# Shaping a nanobody against the enamine deaminase RidA

A helix-borne tryptophan is the most distinctive residue at this site on RidA, an enamine deaminase from Actinomycetes. Around it lie alanines, glycines, a proline and several charged side chains. The binder is a 117-residue nanobody. All structures and binding outcomes described here come from computation, not measurement.

Target sequence: MTSTGERRFEVFGFDVPWEHAVGYSQGLRTGDLVKVSGQLSHDLDGNVLHAGNFPAQLEATLGNLDRVLSNFGAHRSDVVEVNVYIVDLRANFDAAVAGLKWYFDDHRPTNTTVGVTALAFPQQLVEVAATAILPTQP

Starting nanobody: EVQLVESGGGLVQTGGSLRLSCTASGSDFNFFGMGWYRQVPGTQYELVAGIGSFGRTKYEDSVKGRFTISRDNAKNTLYLQMNSLKPEDTGMYYCAGQDYDADGKSWGQGTQVTVSS

Predicted starting complex, target first:
């Protein structure tokens, strides 16, 4: 079997409507590397939750991050980089810090957190993307 | 700082159950999320279970399926239902809440859980 003879990437999706409309995967694995697309506060039916409530949106967003990580056998402690995008960062910074500290606990991935004018949905206040490296077994 | 008070610890035989409680004094919990941590003497604290203010939970692998974290907002109380206890579960159990301020966690004083062989 050559490296080009099998599918190089294992992919994952929630089967929410925008995955097909936009044309992307929620997560992708190649070897030890797991890439997680920016997550948001949607339920399993694809409804964006918690309009106007940043802490609730962040909690739901991190829950969806866990779902994608878990599909590939990754844990939050395997995350090496997190990218956080926040509408109205000045108002929401302390809540973002609190949520990320709660989620990662003693684990400290690299982090880029920035304010943005808008995200994909009008009610969306936060988006979190991640990169994880799975442990290598001897 | 909010005072967190744990209760429900004690001595129990292998296979037994305990329910830990953690209550905040004077007001609703004002944390992003909360959790239970344990420390075996001579070791670092480890997260046992966590719950976000909006209901999402997380568990250490060794307790998954045996322990259940829950929160009763009407009573300002966090619970840890601990079933099928093992001697390895012995330790001091602490309730903690993740503050919205950049000051870190608020911790309780702890409750001892001892699981005999």
């Amino acid at each position: 079997m050559t490296s080009t003879g099998e599918r190089r990437f294992e992919v994952f999706g929630f089967d929410v409507p925008w995955e097909h409309a936009v044309g992307y995967s929620q997560g992708l694995r190649t070897g030890d590397l797991v890439k997680v697309s920016g997550q948001l506060s949607h339920d399993l039916d694809g409804n964006v939750l918690h309009a106007g409530n940043f802490p609730a949106q962040l909690e739901a967003t991190l829950g969806n991050l866990d779902r994608v990580l878990s599909n590939f056998g990754a844990h939050r402690s395997d995350v090496v980089e997190v990218n956080v995008y926040i509408v109205d960062l000045r108002a929401n910074f302390d809540a973002a810090v609190a949520g990320l500290k709660w989620y990662f606990d003693d684990h400290r991935p690299t982090n880029t957190t920035v304010g943005v004018t808008a995200l994909a949905f009008p009610q969306q206040l936060v988006e979190v993307a991640a990169t994880a490296i799975l442990p290598t077994q001897p | 700082e909010v005072q967190l008070v744990e209760s429900g610890g004690g001595l129990v035989q292998t296979g037994g159950s305990l329910r830990l409680s953690c209550t905040a004094s004077g007001s609703d919990f004002n944390f992003f999320g909360m959790g239970w941590y344990r420390q075996v003497p001579g070791t670092q604290y480890e997260l046992v279970a966590g719950i976000g203010s909006f209901g999402r939970t997380k568990y250490e692998d060794s307790v998954k399926g045996r322990f259940t974290i829950s929160r009763d907002n009407a009573k300002n109380t966090l619970y840890l239902q601990m079933n099928s206890l093992k001697p390895e579960d012995t330790g001091m159990y602490y309730c903690a809440g993740q503050d919205y301020d950049a000051d870190g966690k608020s911790w309780g004083q702890g409750t001892q859980v001892t699981v005999s062989s």

Residues are numbered sequentially along each chain, not by an antibody convention. Each round mutates the incumbent, the best design so far.

## 1. G33V and G55E

The nanobody's Gly33, in CDR1, grazes target Trp102, while its Gly55, in CDR2, makes a backbone hydrogen bond to target Glu59. Together, G33V and G55E are predicted to impair binding severely and are discarded. No reliable pose emerges. Valine may crowd the tryptophan, or the new glutamate may repel Glu59.

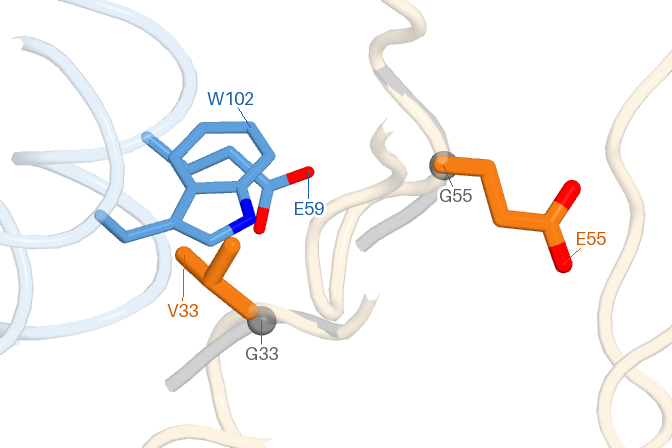
G33V and G55E overlaid on the earlier pose, with old side chains gray, new ones orange, and target Glu59 and Trp102 blue. Here and below, any dashes link polar atoms that lie close in one sampled model; only those that persist from model to model count as bonds in the text.

## 2. G50F and K105T

G50F enlarges a CDR2 glycine that brushes target Trp102, and K105T replaces a CDR3 lysine salt-bridged to target Asp105. The pair is predicted to impair binding greatly, so the incumbent stays. The complex cannot be modelled with confidence. Either an oversized ring or the loss of the charge pair could be responsible.

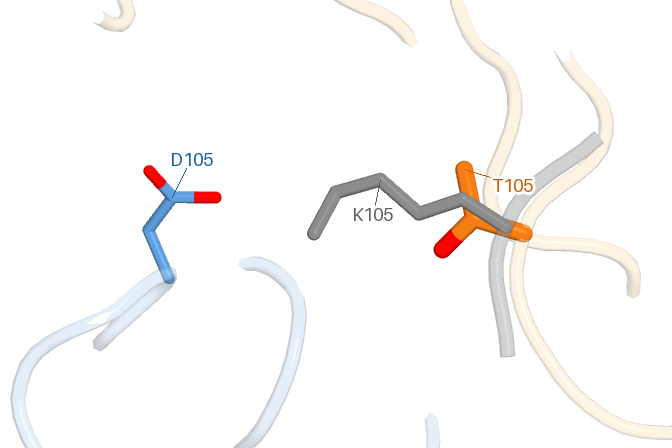
K105T overlaid on the earlier pose, with target Asp105.

## 3. G50L and F54R

G50L alters the same glycine. F54R replaces a CDR2 phenylalanine that rests on target Pro55, Ala56 and Glu59 and bonds to Glu59 through its backbone. These mutations are predicted to impair binding sharply and are dropped. No dependable pose is found. Arginine may suit the proline and alanine surface poorly, though leucine could equally lack room.

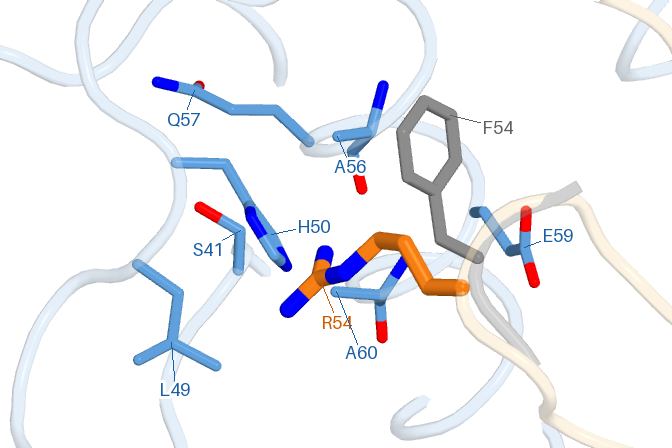
F54R overlaid on the earlier pose, among target residues including His50, Ala56, Glu59 and Ala60.

## 4. G50Y and Q98L

G50Y accompanies Q98L, which changes a CDR3 glutamine lying against target Ala98, Lys101 and Trp102. The combination is predicted to impair binding heavily and is not kept. Its placement is uncertain. Every bulky replacement for nanobody Gly50 has fared alike, suggesting little space beside the tryptophan, but each comes with a second mutation.

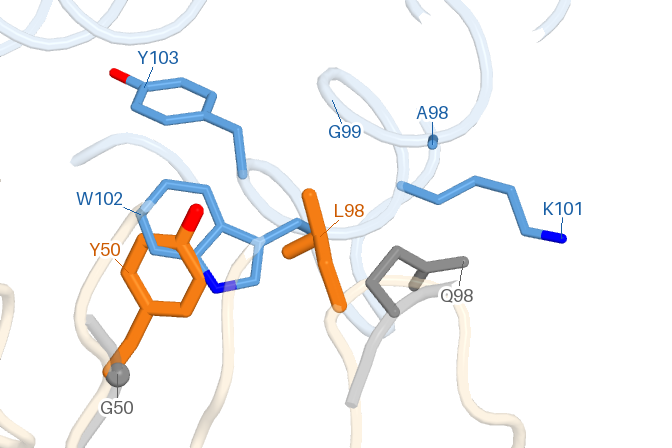
G50Y and Q98L overlaid on the earlier pose, with target Ala98, Gly99, Lys101, Trp102 and Tyr103.

## 5. F32L and G104S

The nanobody's Phe32, in CDR1, spans target Pro55, Leu58, Glu59, Ala98, Gly99 and Trp102, while its CDR3 Gly104 skims target Lys101. F32L with G104S is predicted to impair binding greatly, leaving the incumbent in place. No credible pose results. Branched leucine may fit differently from a flat ring, or serine may restrict the loop.

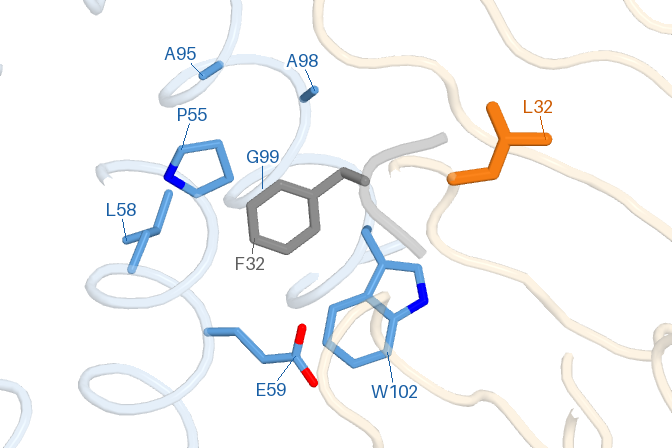
F32L overlaid on the earlier pose, with target residues including Pro55, Leu58, Ala98 and Trp102.

## 6. M34I and Q98E

M34I changes a CDR1 methionine whose backbone hydrogen-bonds to target Trp102. Q98E puts a charge on the position facing target Ala98, Lys101 and Trp102. This variant is predicted to impair binding severely and is set aside. It has no trustworthy pose. Isoleucine may disturb the backbone, or burying a carboxylate may cost more than the nearby lysine repays.

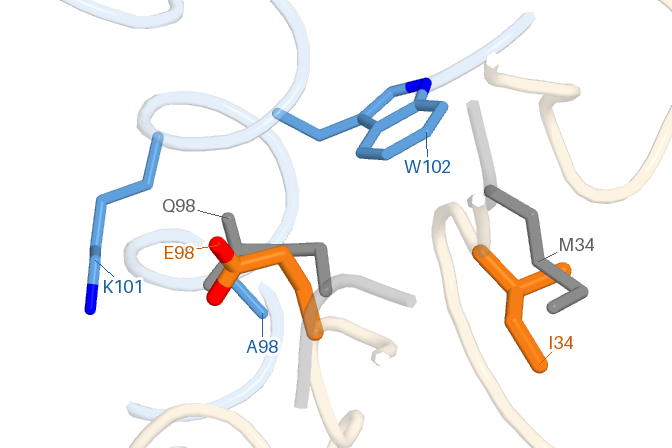
M34I and Q98E, with target Ala98, Lys101 and Trp102.

## 7. F54I and Y100L

F54I replaces the CDR2 ring on target Pro55, Ala56 and Glu59, and Y100L replaces the CDR3 ring on target Ala95 and Ala98. The mutations are predicted to improve binding, and both enter the incumbent.

Nanobody Ile54 keeps the backbone bond and packs against target His50, Ala56, Glu59 and Ala60, while nanobody Leu100 meets target Pro55 and Ala95. The nanobody's Ser53 gains a hydrogen bond to Glu59, although its Met34 loses the bond to Trp102 and its Gln98 leaves Lys101. Compact aliphatic groups may sit better on these alanine-rich helices, but neither mutation can be credited alone.

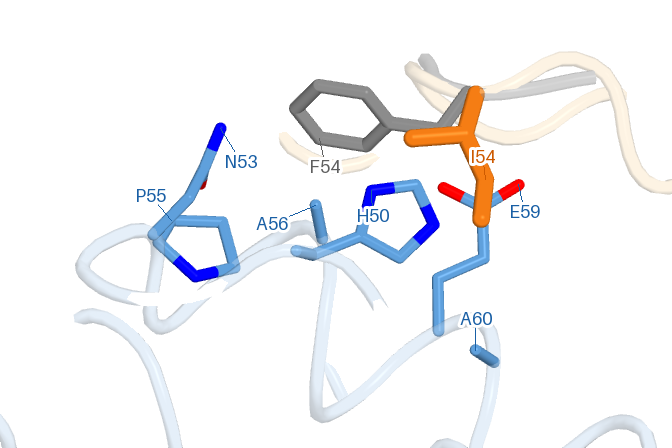
F54I, with target His50, Asn53, Pro55, Ala56, Glu59 and Ala60.

## 8. F32N and G104D

F32N makes the broad CDR1 contact with the target's helices polar, and G104D adds an acid where glycine grazes target Lys101. They are predicted to impair binding drastically, and neither is retained. With no reliable pose, the cause is open, though an amide may be poorly satisfied on that largely nonpolar patch.

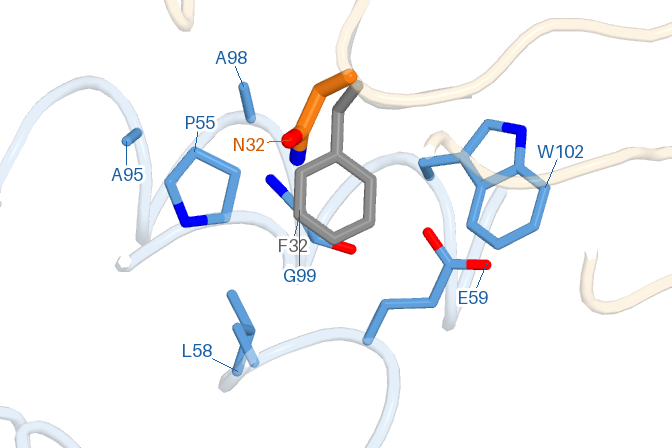
F32N, with target residues including Pro55, Leu58, Gly99 and Trp102.

## 9. F32P

F32P alone replaces the nanobody ring that reaches from target Pro55 to Trp102. Proline is predicted to impair binding greatly, and the incumbent stands. The variant finds no convincing pose. Proline restricts the backbone and removes its amide hydrogen, so it may distort CDR1.

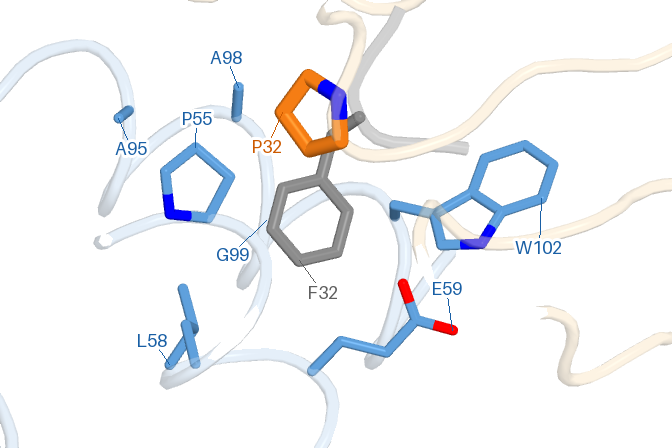
F32P, with target residues including Pro55, Glu59, Ala98 and Trp102.

## 10. G52H and G55N

Both mutations replace CDR2 glycines: Gly52 lightly touches target Glu59 and Trp102, and Gly55 bonds to Glu59 through its backbone. The double substitution is predicted to impair binding severely and is abandoned. No pose is well supported. Histidine may not fit, or the turn may depend on glycine at position 55, which would also accord with round 1.

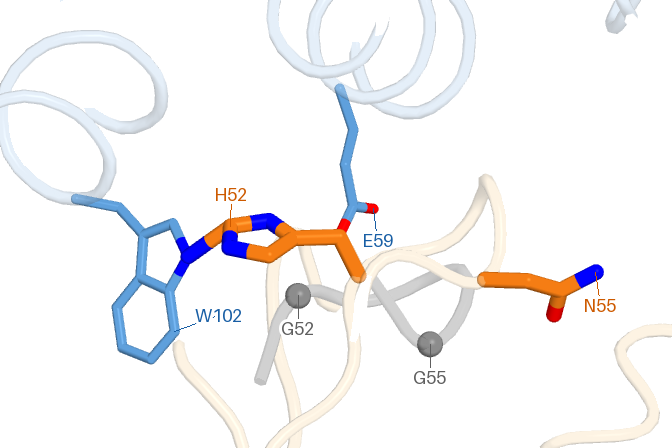
G52H and G55N, with target Glu59 and Trp102.

## 11. F32A and D103A

F32A trims the ring lying across the target's helices to a methyl group. D103A neutralizes a CDR3 aspartate with no persistent target contact. This pair is predicted to improve binding and becomes part of the incumbent.

Nanobody Ala32 touches only target Ala98, and nanobody Ala103 makes a backbone hydrogen bond to target Lys101. The ring is thus dispensable in this combination, and its loss cannot by itself explain the earlier results. Alanine may fit where leucine, asparagine and proline do not, or the gain may come from D103A.

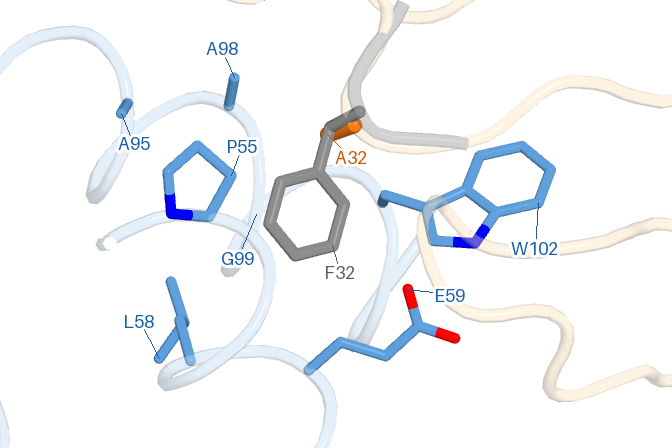
F32A, with target residues including Pro55, Ala95, Ala98 and Trp102.

## 12. K58R

The nanobody's Lys58, in CDR2, packs on target Trp102 and hydrogen-bonds to its backbone, close to the like-charged target Arg76. K58R is predicted to leave binding essentially unchanged, so lysine stays. The arginine adds packing on Arg76 and a bond to the backbone of target Tyr103, and nanobody Gln98 regains target Lys101. Repulsion from Arg76 persists and may limit what these contacts are worth.

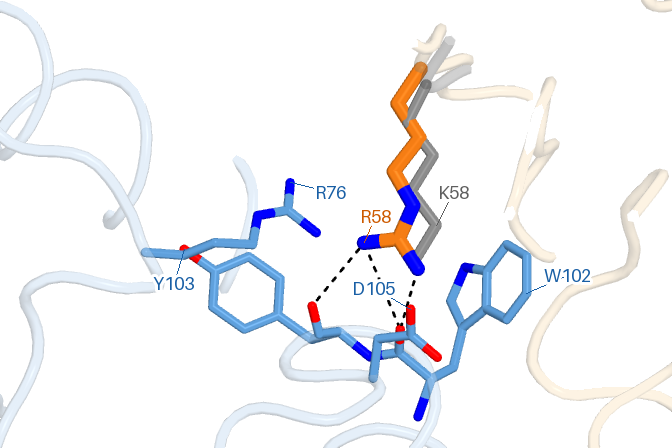
K58R, with target Arg76, Trp102, Tyr103 and Asp105.

## 13. D101E and G104R

In CDR3, D101E lengthens an aspartate that grazes target Asp94, and G104R replaces a glycine now without steady target contact. The two are predicted to impair binding and are not adopted. The glutamate still only skims Asp94, and the arginine brushes target Lys101. Both approaches pair like charges, but contacts this slight do not clearly explain the loss.

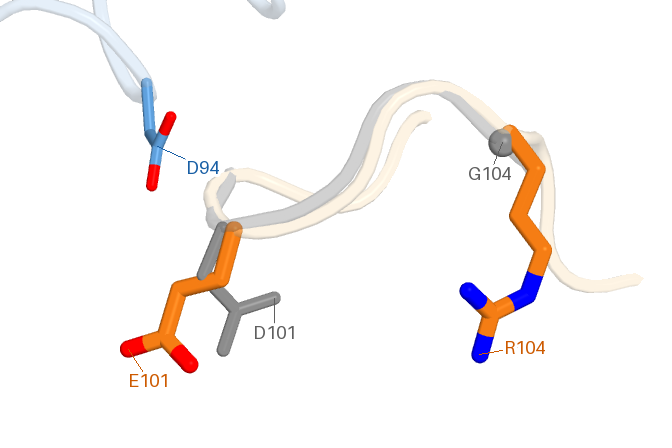
D101E and G104R, with target Asp94.

## 14. G33A

G33A adds just a methyl group to the CDR1 glycine that brushes target Trp102. Even this is predicted to impair binding greatly, and glycine is kept. No reliable pose remains. Together with the valine variant of round 1, this suggests that the position lacks room for a side chain or needs a backbone shape that favors glycine.

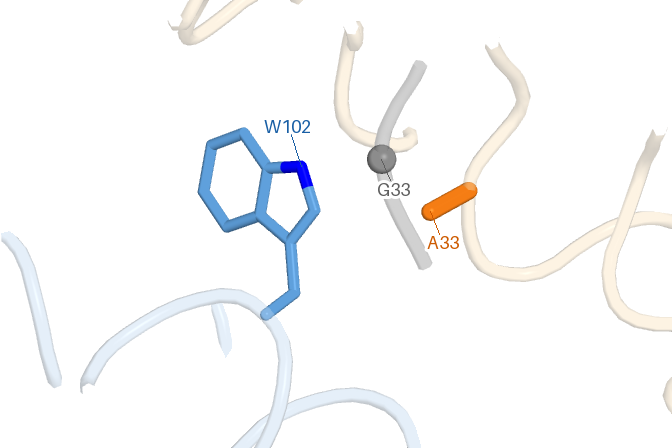
G33A, with target Trp102.

## 15. S53Y

The nanobody's Ser53, in CDR2, hydrogen-bonds to target Glu59 through both backbone and side chain. S53Y is predicted to improve binding and joins the incumbent. Tyrosine keeps the backbone bond and packs on target Pro55 and Ala56, while nanobody Ile54 loses touch with target His50. Aromatic rings stack well on proline, which probably outweighs the lost serine bond.

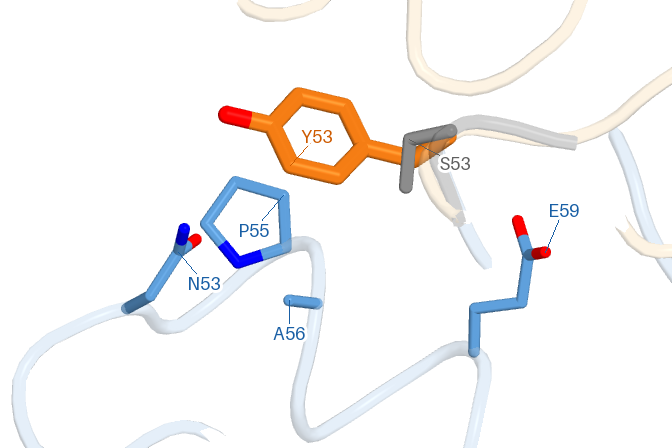
S53Y, with target Asn53, Pro55, Ala56 and Glu59.

## The best design and what the target wants

The best design carries F32A, S53Y, F54I, Y100L and D103A. It is predicted to bind far better than the starting nanobody, with a confidently modelled interface.

Final nanobody: EVQLVESGGGLVQTGGSLRLSCTASGSDFNFAGMGWYRQVPGTQYELVAGIGYIGRTKYEDSVKGRFTISRDNAKNTLYLQMNSLKPEDTGMYYCAGQDLDAAGKSWGQGTQVTVSS

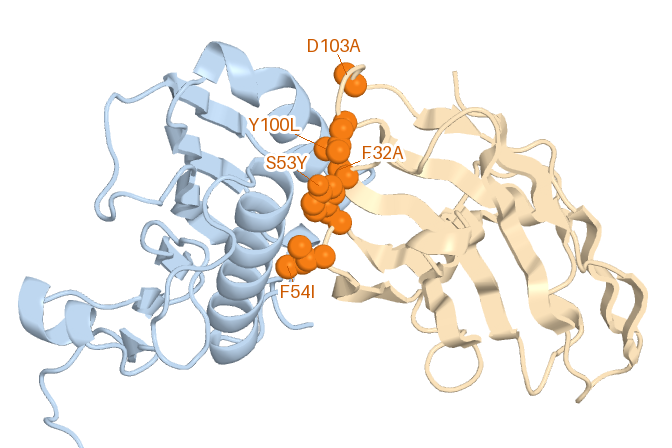
The final complex, with the target pale blue, the nanobody pale orange and side chains that differ from the start as orange spheres.

The predictions favor a CDR2 whose backbone, from Tyr53 through Arg56, hydrogen-bonds to target Glu59, with Arg56 also salt-bridging target Asp66. The target's Pro55 and neighboring alanines suit nonpolar cover: an aromatic ring at nanobody position 53 and, on the evidence of a paired change, aliphatic groups at 54 and 100. Target Trp102 is held by framework Leu47, Lys58 and Gln98 of the nanobody, and arginine serves about equally at 58. Alanines at nanobody positions 32 and 103 are favored together, meeting target Ala98 and Lys101 respectively.

The predictions argue most directly against proline at nanobody position 32 and even a small side chain at 33. They also favor keeping its glycines at 50, 52, 55 and 104 and avoiding new like-charge pairs, although that evidence comes only from double mutations.